Substitutions in a nanobody designed against Chlamydiales HPr

The target is the phosphocarrier protein HPr from Chlamydiales, possibly a single domain of it: MKKFSFAVTVTSPQGLHTRPATFIVKLLKGFSSTVTFTFNGETVNAKSVMNILLLAADQNSKIEVTVEGSDADLLKESLIKVFEQGFMERCNGG

The starting nanobody, numbered sequentially along its chain, is: QVQLQESGGGLVQAGGSLRLSCAASGRTFILSHMGWFRQAPGKEREFVATVIIEFSLNVYADFVKGRFTLSRDNAKNMVYLQMNSLKPEDTAVYYCGARTASISGFTAEAYQYWGQGTQVTVSS

The two are predicted to dock like this:
Amino acid sequence: MKKFSFAVTVTSPQGLHTRPATFIVKLLKGFSSTVTFTFNGETVNAKSVMNILLLAADQNSKIEVTVEGSDADLLKESLIKVFEQGFMERCNGG
Amino acid sequence: QVQLQESGGGLVQAGGSLRLSCAASGRTFILSHMGWFRQAPGKEREFVATVIIEFSLNVYADFVKGRFTLSRDNAKNMVYLQMNSLKPEDTAVYYCGARTASISGFTAEAYQYWGQGTQVTVSS
């Protein structure tokens, strides 16, 4: 079992509001690893929309992500891509 | 309910390339993940690569990163695995596998639908 941490940056202009939070939870529930987000000293289970919303992470916030499990490496790669792509809000260049 | 059919396996020298194809038919709208696993003799079936369809995200096992490329034909429910810089240790039966969203994980146990497999043999 692998356990490690990495960082992602919120690029959404409105922060981690309901739409990106729902998108993130949907993605993460496909992985068997446990995953937490830490921001401003608060650590939450990232597989819950309510927990992500409680972070109140605004644009440009750096979130520490901690993962543990057999698919932790795959989770990291996928989550980084989703944060870089802006949660598919402008996936076709629009 | 979903049928998967692989093609493109064969014998190739080390350093060579092969392109594997997988066609999905039937109730393909239920699929959330579609990709490739492999099994060498005496080993368990191991994850190689998958696309997470809703997010158009390709996910790769560490051992094949940079050498294999997954692609998908959106219109035809086809997934391809371009395998470059092949090594003898890549020799295995390659299986197309698919799963629904109701399961989690990337092990063979999480995948519900399988093709019959295609042999890839890499000689030194």

Every structure and binding effect described here is computed, not measured.

Problem 1. The binder's L57, in CDR2, rests against target S78 and K81, and its R99, in CDR3, hydrogen-bonds to the backbone of target G30. Following L57Y and R99F, how does predicted binding compare with the parent sequence, the best design so far? Solution. It is worse. The mutant sits in a different pose, with Y57 against target F23 and V82 and F99 making no lasting contact. Phenylalanine cannot replace arginine's hydrogen bond, and tyrosine may be too large for the old site.

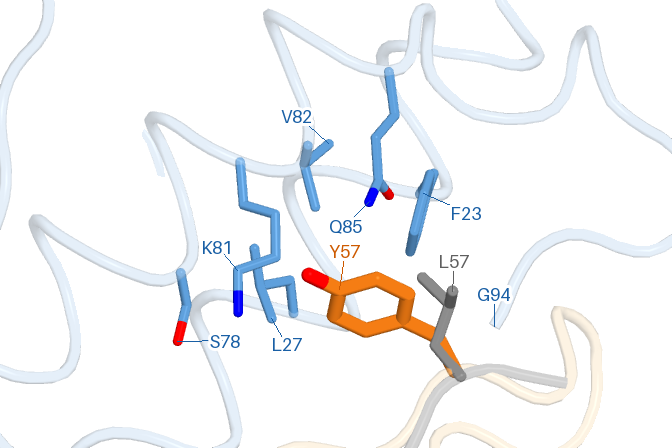
L57Y near target F23, S78, K81 and V82, with the old binder overlaid on the new pose, the old side chain gray, the new one orange and target residues blue. In every panel, a dashed line is a polar contact in that particular model; a bond that most other predictions lack is treated as absent in the text.

Problem 2. E54, in CDR2, forms a salt bridge with target K26, while S104, in CDR3, lies against target G30 and F31. Would I regret ordering E54K with S104V? Solution. Probably, as predicted binding is far worse. No reliable pose emerges. Lysine would turn an attraction to K26 into repulsion, and branched valine may crowd the space serine occupies.

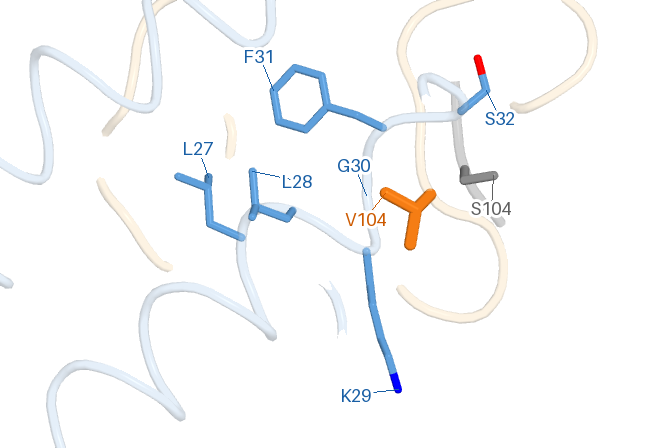
S104V by target G30 and F31, overlaid on the parent's pose.

Problem 3. E54 pairs with target K26, and N58, also in CDR2, makes a backbone hydrogen bond to target K81. What is the verdict on E54K with N58L? Solution. Strongly detrimental, by prediction. The binder's placement becomes uncertain. Since a backbone bond need not depend on the side chain, the repeated charge reversal is the likelier cause.

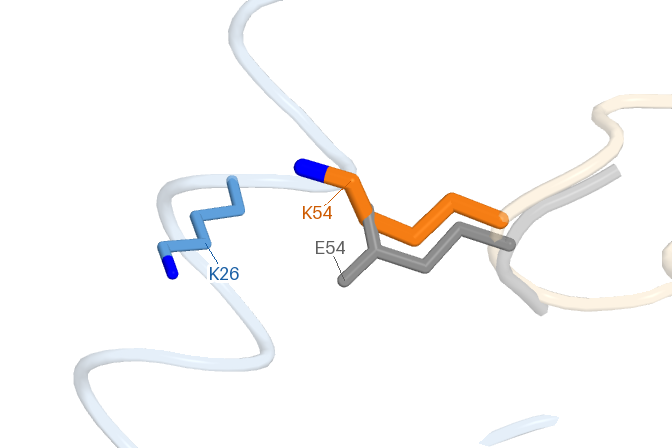
E54K beside target K26.

Problem 4. S104 touches target G30 and F31, and its neighbor G105 shares a backbone-to-backbone hydrogen bond with G30. After S104N and G105F, how should the mutant compare with the parent sequence? Solution. It is expected to bind far worse, with no dependable pose. Glycine lets backbones approach closely, so enlarging both residues plausibly pushes CDR3 off the target.

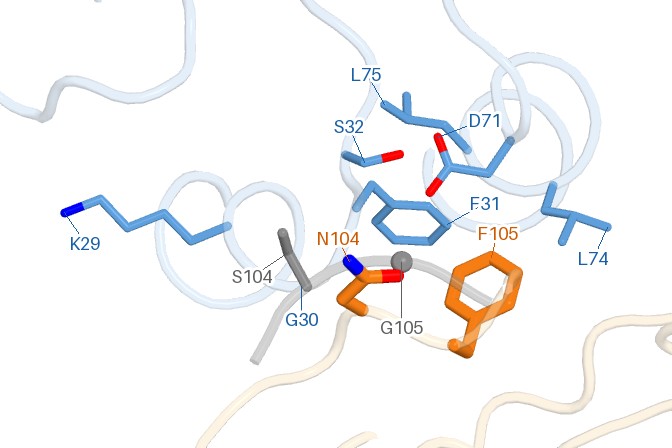
S104N and G105F near target G30, F31 and S32, overlaid on the parent's pose.

Problem 5. F55, in CDR2, lies on target helix residues F23, K26 and L27, while G105 bonds to target G30. Would ordering F55L with G105L be a cause for regret? Solution. Probably, since computed binding falls sharply. The complex has no well-defined arrangement. Leucine offers less flat surface than phenylalanine at 55 and adds bulk at 105, and either could matter.

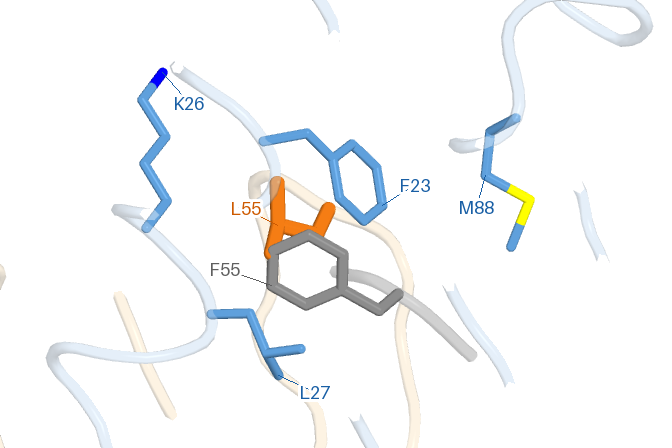
F55L among target F23, K26 and L27.

Problem 6. N58 and G105 use their backbones to hydrogen-bond to target K81 and G30, respectively. What is the verdict on N58D with G105H? Solution. Very detrimental to predicted binding. The binder cannot be placed reliably. Aspartate might seem to suit a nearby lysine, but any benefit is hidden, perhaps because histidine does not fit where glycine does.

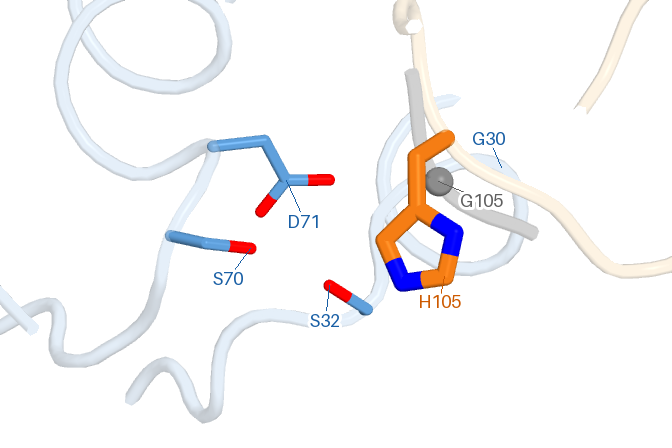
G105H near target G30, S32 and D71.

Problem 7. S104 and G105 meet the target at G30, where a helix gives way to a loop. Following S104T and G105R, how does modelled binding compare with the parent sequence? Solution. It is far worse, and the pose is unresolved. Threonine is a modest change, and arginine could in principle pair with target D71, but the pattern suggests that room matters more here than charge.

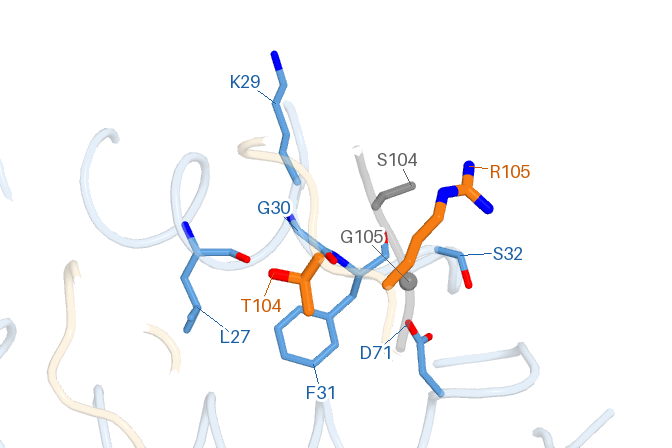
S104T and G105R near target G30, F31 and D71, overlaid on the parent's pose.

Problem 8. S104 contacts target G30 and F31, and F106, also in CDR3, nestles against target F31, D71 and L74. Would I regret ordering S104L with F106V? Solution. Probably, because expected binding is much poorer. No convincing pose remains. The pair may add bulk where space is tight while removing a ring that covers hydrophobic surface.

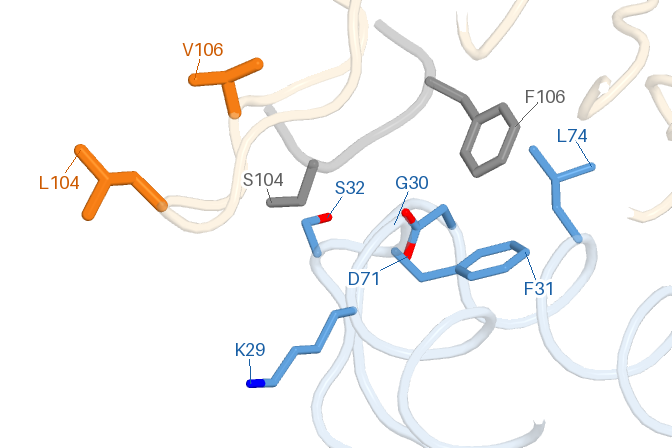
S104L and F106V near target G30, F31, D71 and L74, overlaid on the parent's pose.

Problem 9. F55 covers target F23, K26 and L27, and F106 covers target F31, D71 and L74. What is the verdict on F55I with F106W? Solution. Detrimental, in the prediction. Both new residues keep the old partners, but their surroundings shift. The binder's I52 moves from target F31 to L27, its L57 trades target K81 for V82, and its S104 loses target F31. Framework residue D62 also nears the like-charged target E77. Hydrophobic replacements seem able to hold these sites, though with a poorer fit.

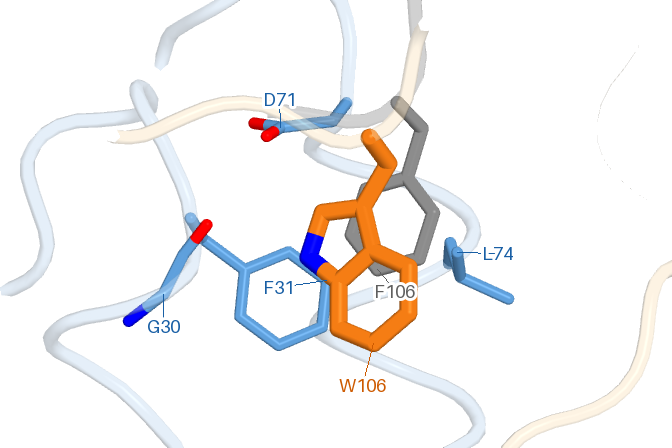
F106W beside target F31, D71 and L74.

Problem 10. H33, in CDR1, has no consistent target contact, and N58 bonds through its backbone to target K81. Following H33Y and N58L, how does predicted binding compare with the parent sequence? Solution. It is better, and this mutant becomes the parent sequence. Y33 just grazes target L27 and G30, and L58 keeps the backbone bond, although the binder's D62 now lies near target E77. Tyrosine may fill out the interface edge, but neither substitution can be credited alone. That leucine is tolerated here points further toward E54K as the trouble in mutant 3.

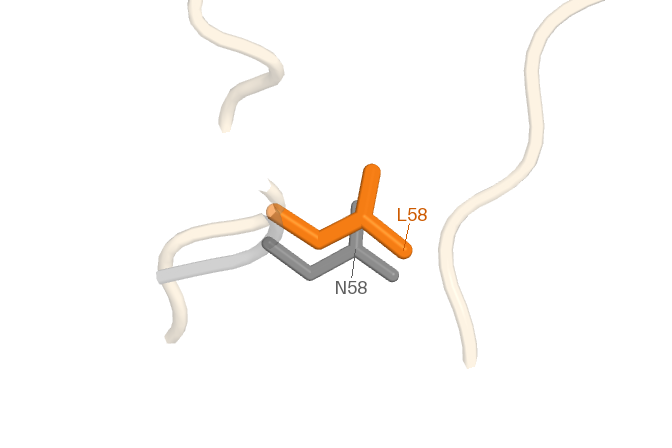
N58L, with no target residue close enough to draw.

Problem 11. In the new parent sequence, E54 still pairs with target K26, and F106 still meets target F31, D71 and L74. Would I regret ordering E54Q with F106Y? Solution. Probably, as predicted binding drops steeply. Conservative as both substitutions look, no trustworthy pose is found. Glutamine lacks the charge for a salt bridge, and tyrosine's hydroxyl may be awkward to bury.

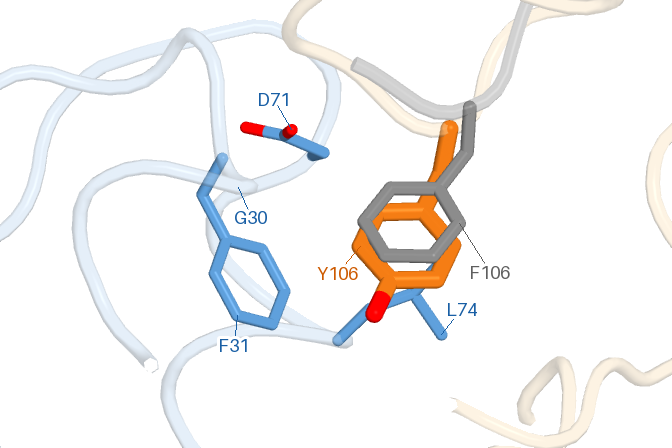
F106Y beside target F31, D71 and L74.

Problem 12. G105 bonds to the backbone of target G30, and F106 sits against target F31, D71 and L74. What is the verdict on G105L with F106G? Solution. Severely detrimental, as modelled. The binder finds no definite position. Shifting the bulk one residue earlier probably obstructs the backbone approach and leaves the ring's site empty.

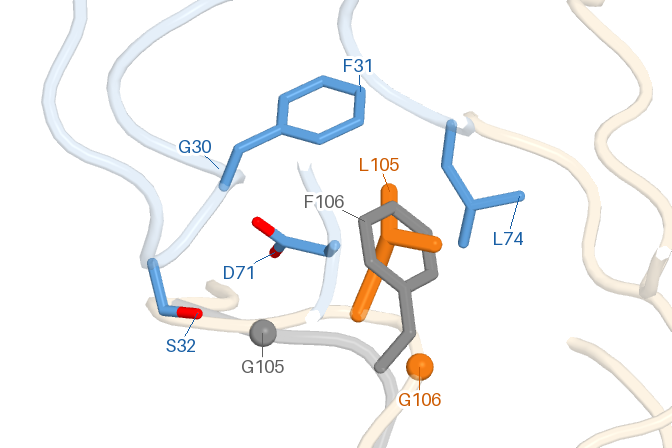
G105L and F106G near target G30, F31 and L74, overlaid on the parent's pose.

Problem 13. F55 touches target F23, K26 and L27, while R99 bonds to the backbone of target G30. After F55Y and R99W, how should binding compare with the parent sequence? Solution. It is predicted to be far worse, with the pose left in doubt. Tyrosine brings a polar group to a largely hydrophobic patch, and tryptophan is unlikely to reproduce arginine's long, flexible reach.

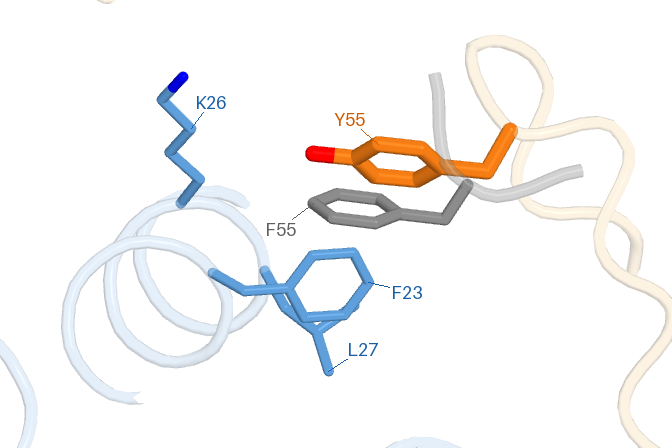
F55Y beside target F23, K26 and L27.

Problem 14. L58 makes the backbone bond to target K81, and S104 lies against target G30 and F31. Would ordering L58F with S104R be a cause for regret? Solution. Probably, since computed binding is much weaker. No credible arrangement emerges. Arginine may be too large for 104, as other replacements seem to be, and its charge may disfavor the nearby target K29. A cost from L58F cannot be excluded.

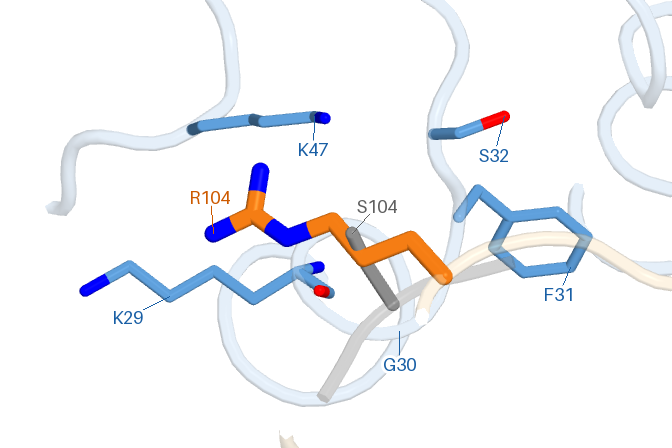
S104R near target K29, G30, F31 and S32.

Problem 15. F55 leans on the target helix at F23, K26 and L27, and R99 reaches the backbone of target G30. What is the verdict on F55W with R99I? Solution. Highly detrimental to expected binding. The pose is again unreliable. Isoleucine's side chain cannot donate a hydrogen bond, and tryptophan may overfill the phenylalanine site.

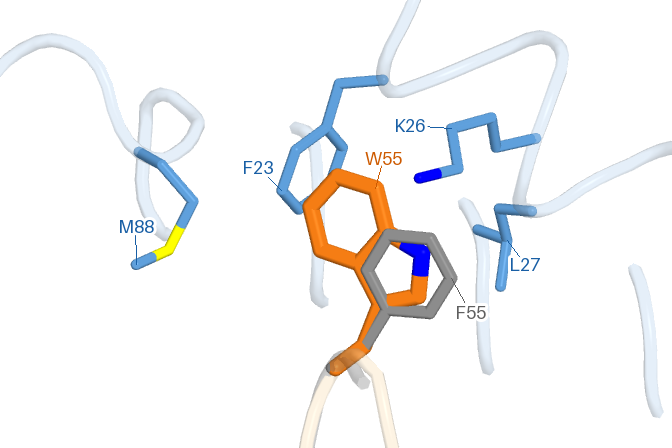
F55W near target F23, K26, L27 and M88, overlaid on the parent's pose.

Problem 16. S102 and Y111, both in CDR3, have no persistent contact with the target. Following S102D and Y111F, how does predicted binding compare with the parent sequence? Solution. It is better, and both substitutions are kept. Neither new residue engages the target steadily, and the binder's I52 loses touch with target F31, so the contacts do not explain the gain. An effect on loop shape is possible.

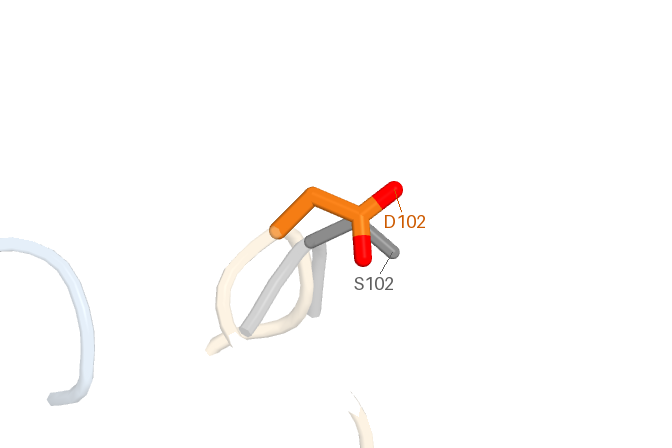
S102D, with no target residue close enough to draw.

The best design carries H33Y, N58L, S102D and Y111F, and is predicted to bind far better than the start, with a confidently modelled interface. Its sequence is: QVQLQESGGGLVQAGGSLRLSCAASGRTFILSYMGWFRQAPGKEREFVATVIIEFSLLVYADFVKGRFTLSRDNAKNMVYLQMNSLKPEDTAVYYCGARTADISGFTAEAFQYWGQGTQVTVSS

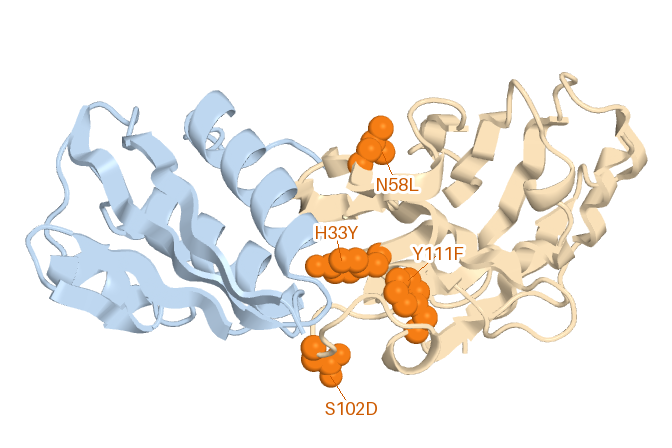
The final complex, with the target pale blue, the binder pale orange and side chains that differ from the start shown as orange spheres.

For this target, the predictions favor keeping the central contacts and varying their surroundings, though every mutant pairs two substitutions, so individual preferences are inferred. In CDR2, they favor a negative charge at 54 for target K26, phenylalanine at 55 for target F23, K26 and L27, and leucine at 57 for target S78 and K81. Position 58 bonds to K81 through its backbone and accepts leucine. In CDR3, they favor arginine at 99 and glycine at 105 for hydrogen bonds to target G30, a small serine at 104, and phenylalanine at 106 for target F31, D71 and L74. The binder's F47 and V59 also cover L74 but go untested, as does its D62, which sits near the like-charged target D73 and E77. The predictions argue against removing or reversing the charge at 54, putting hydrophobic residues at 99, adding bulk at 104 or 105, and replacing either phenylalanine at 55 or 106, even with a close relative.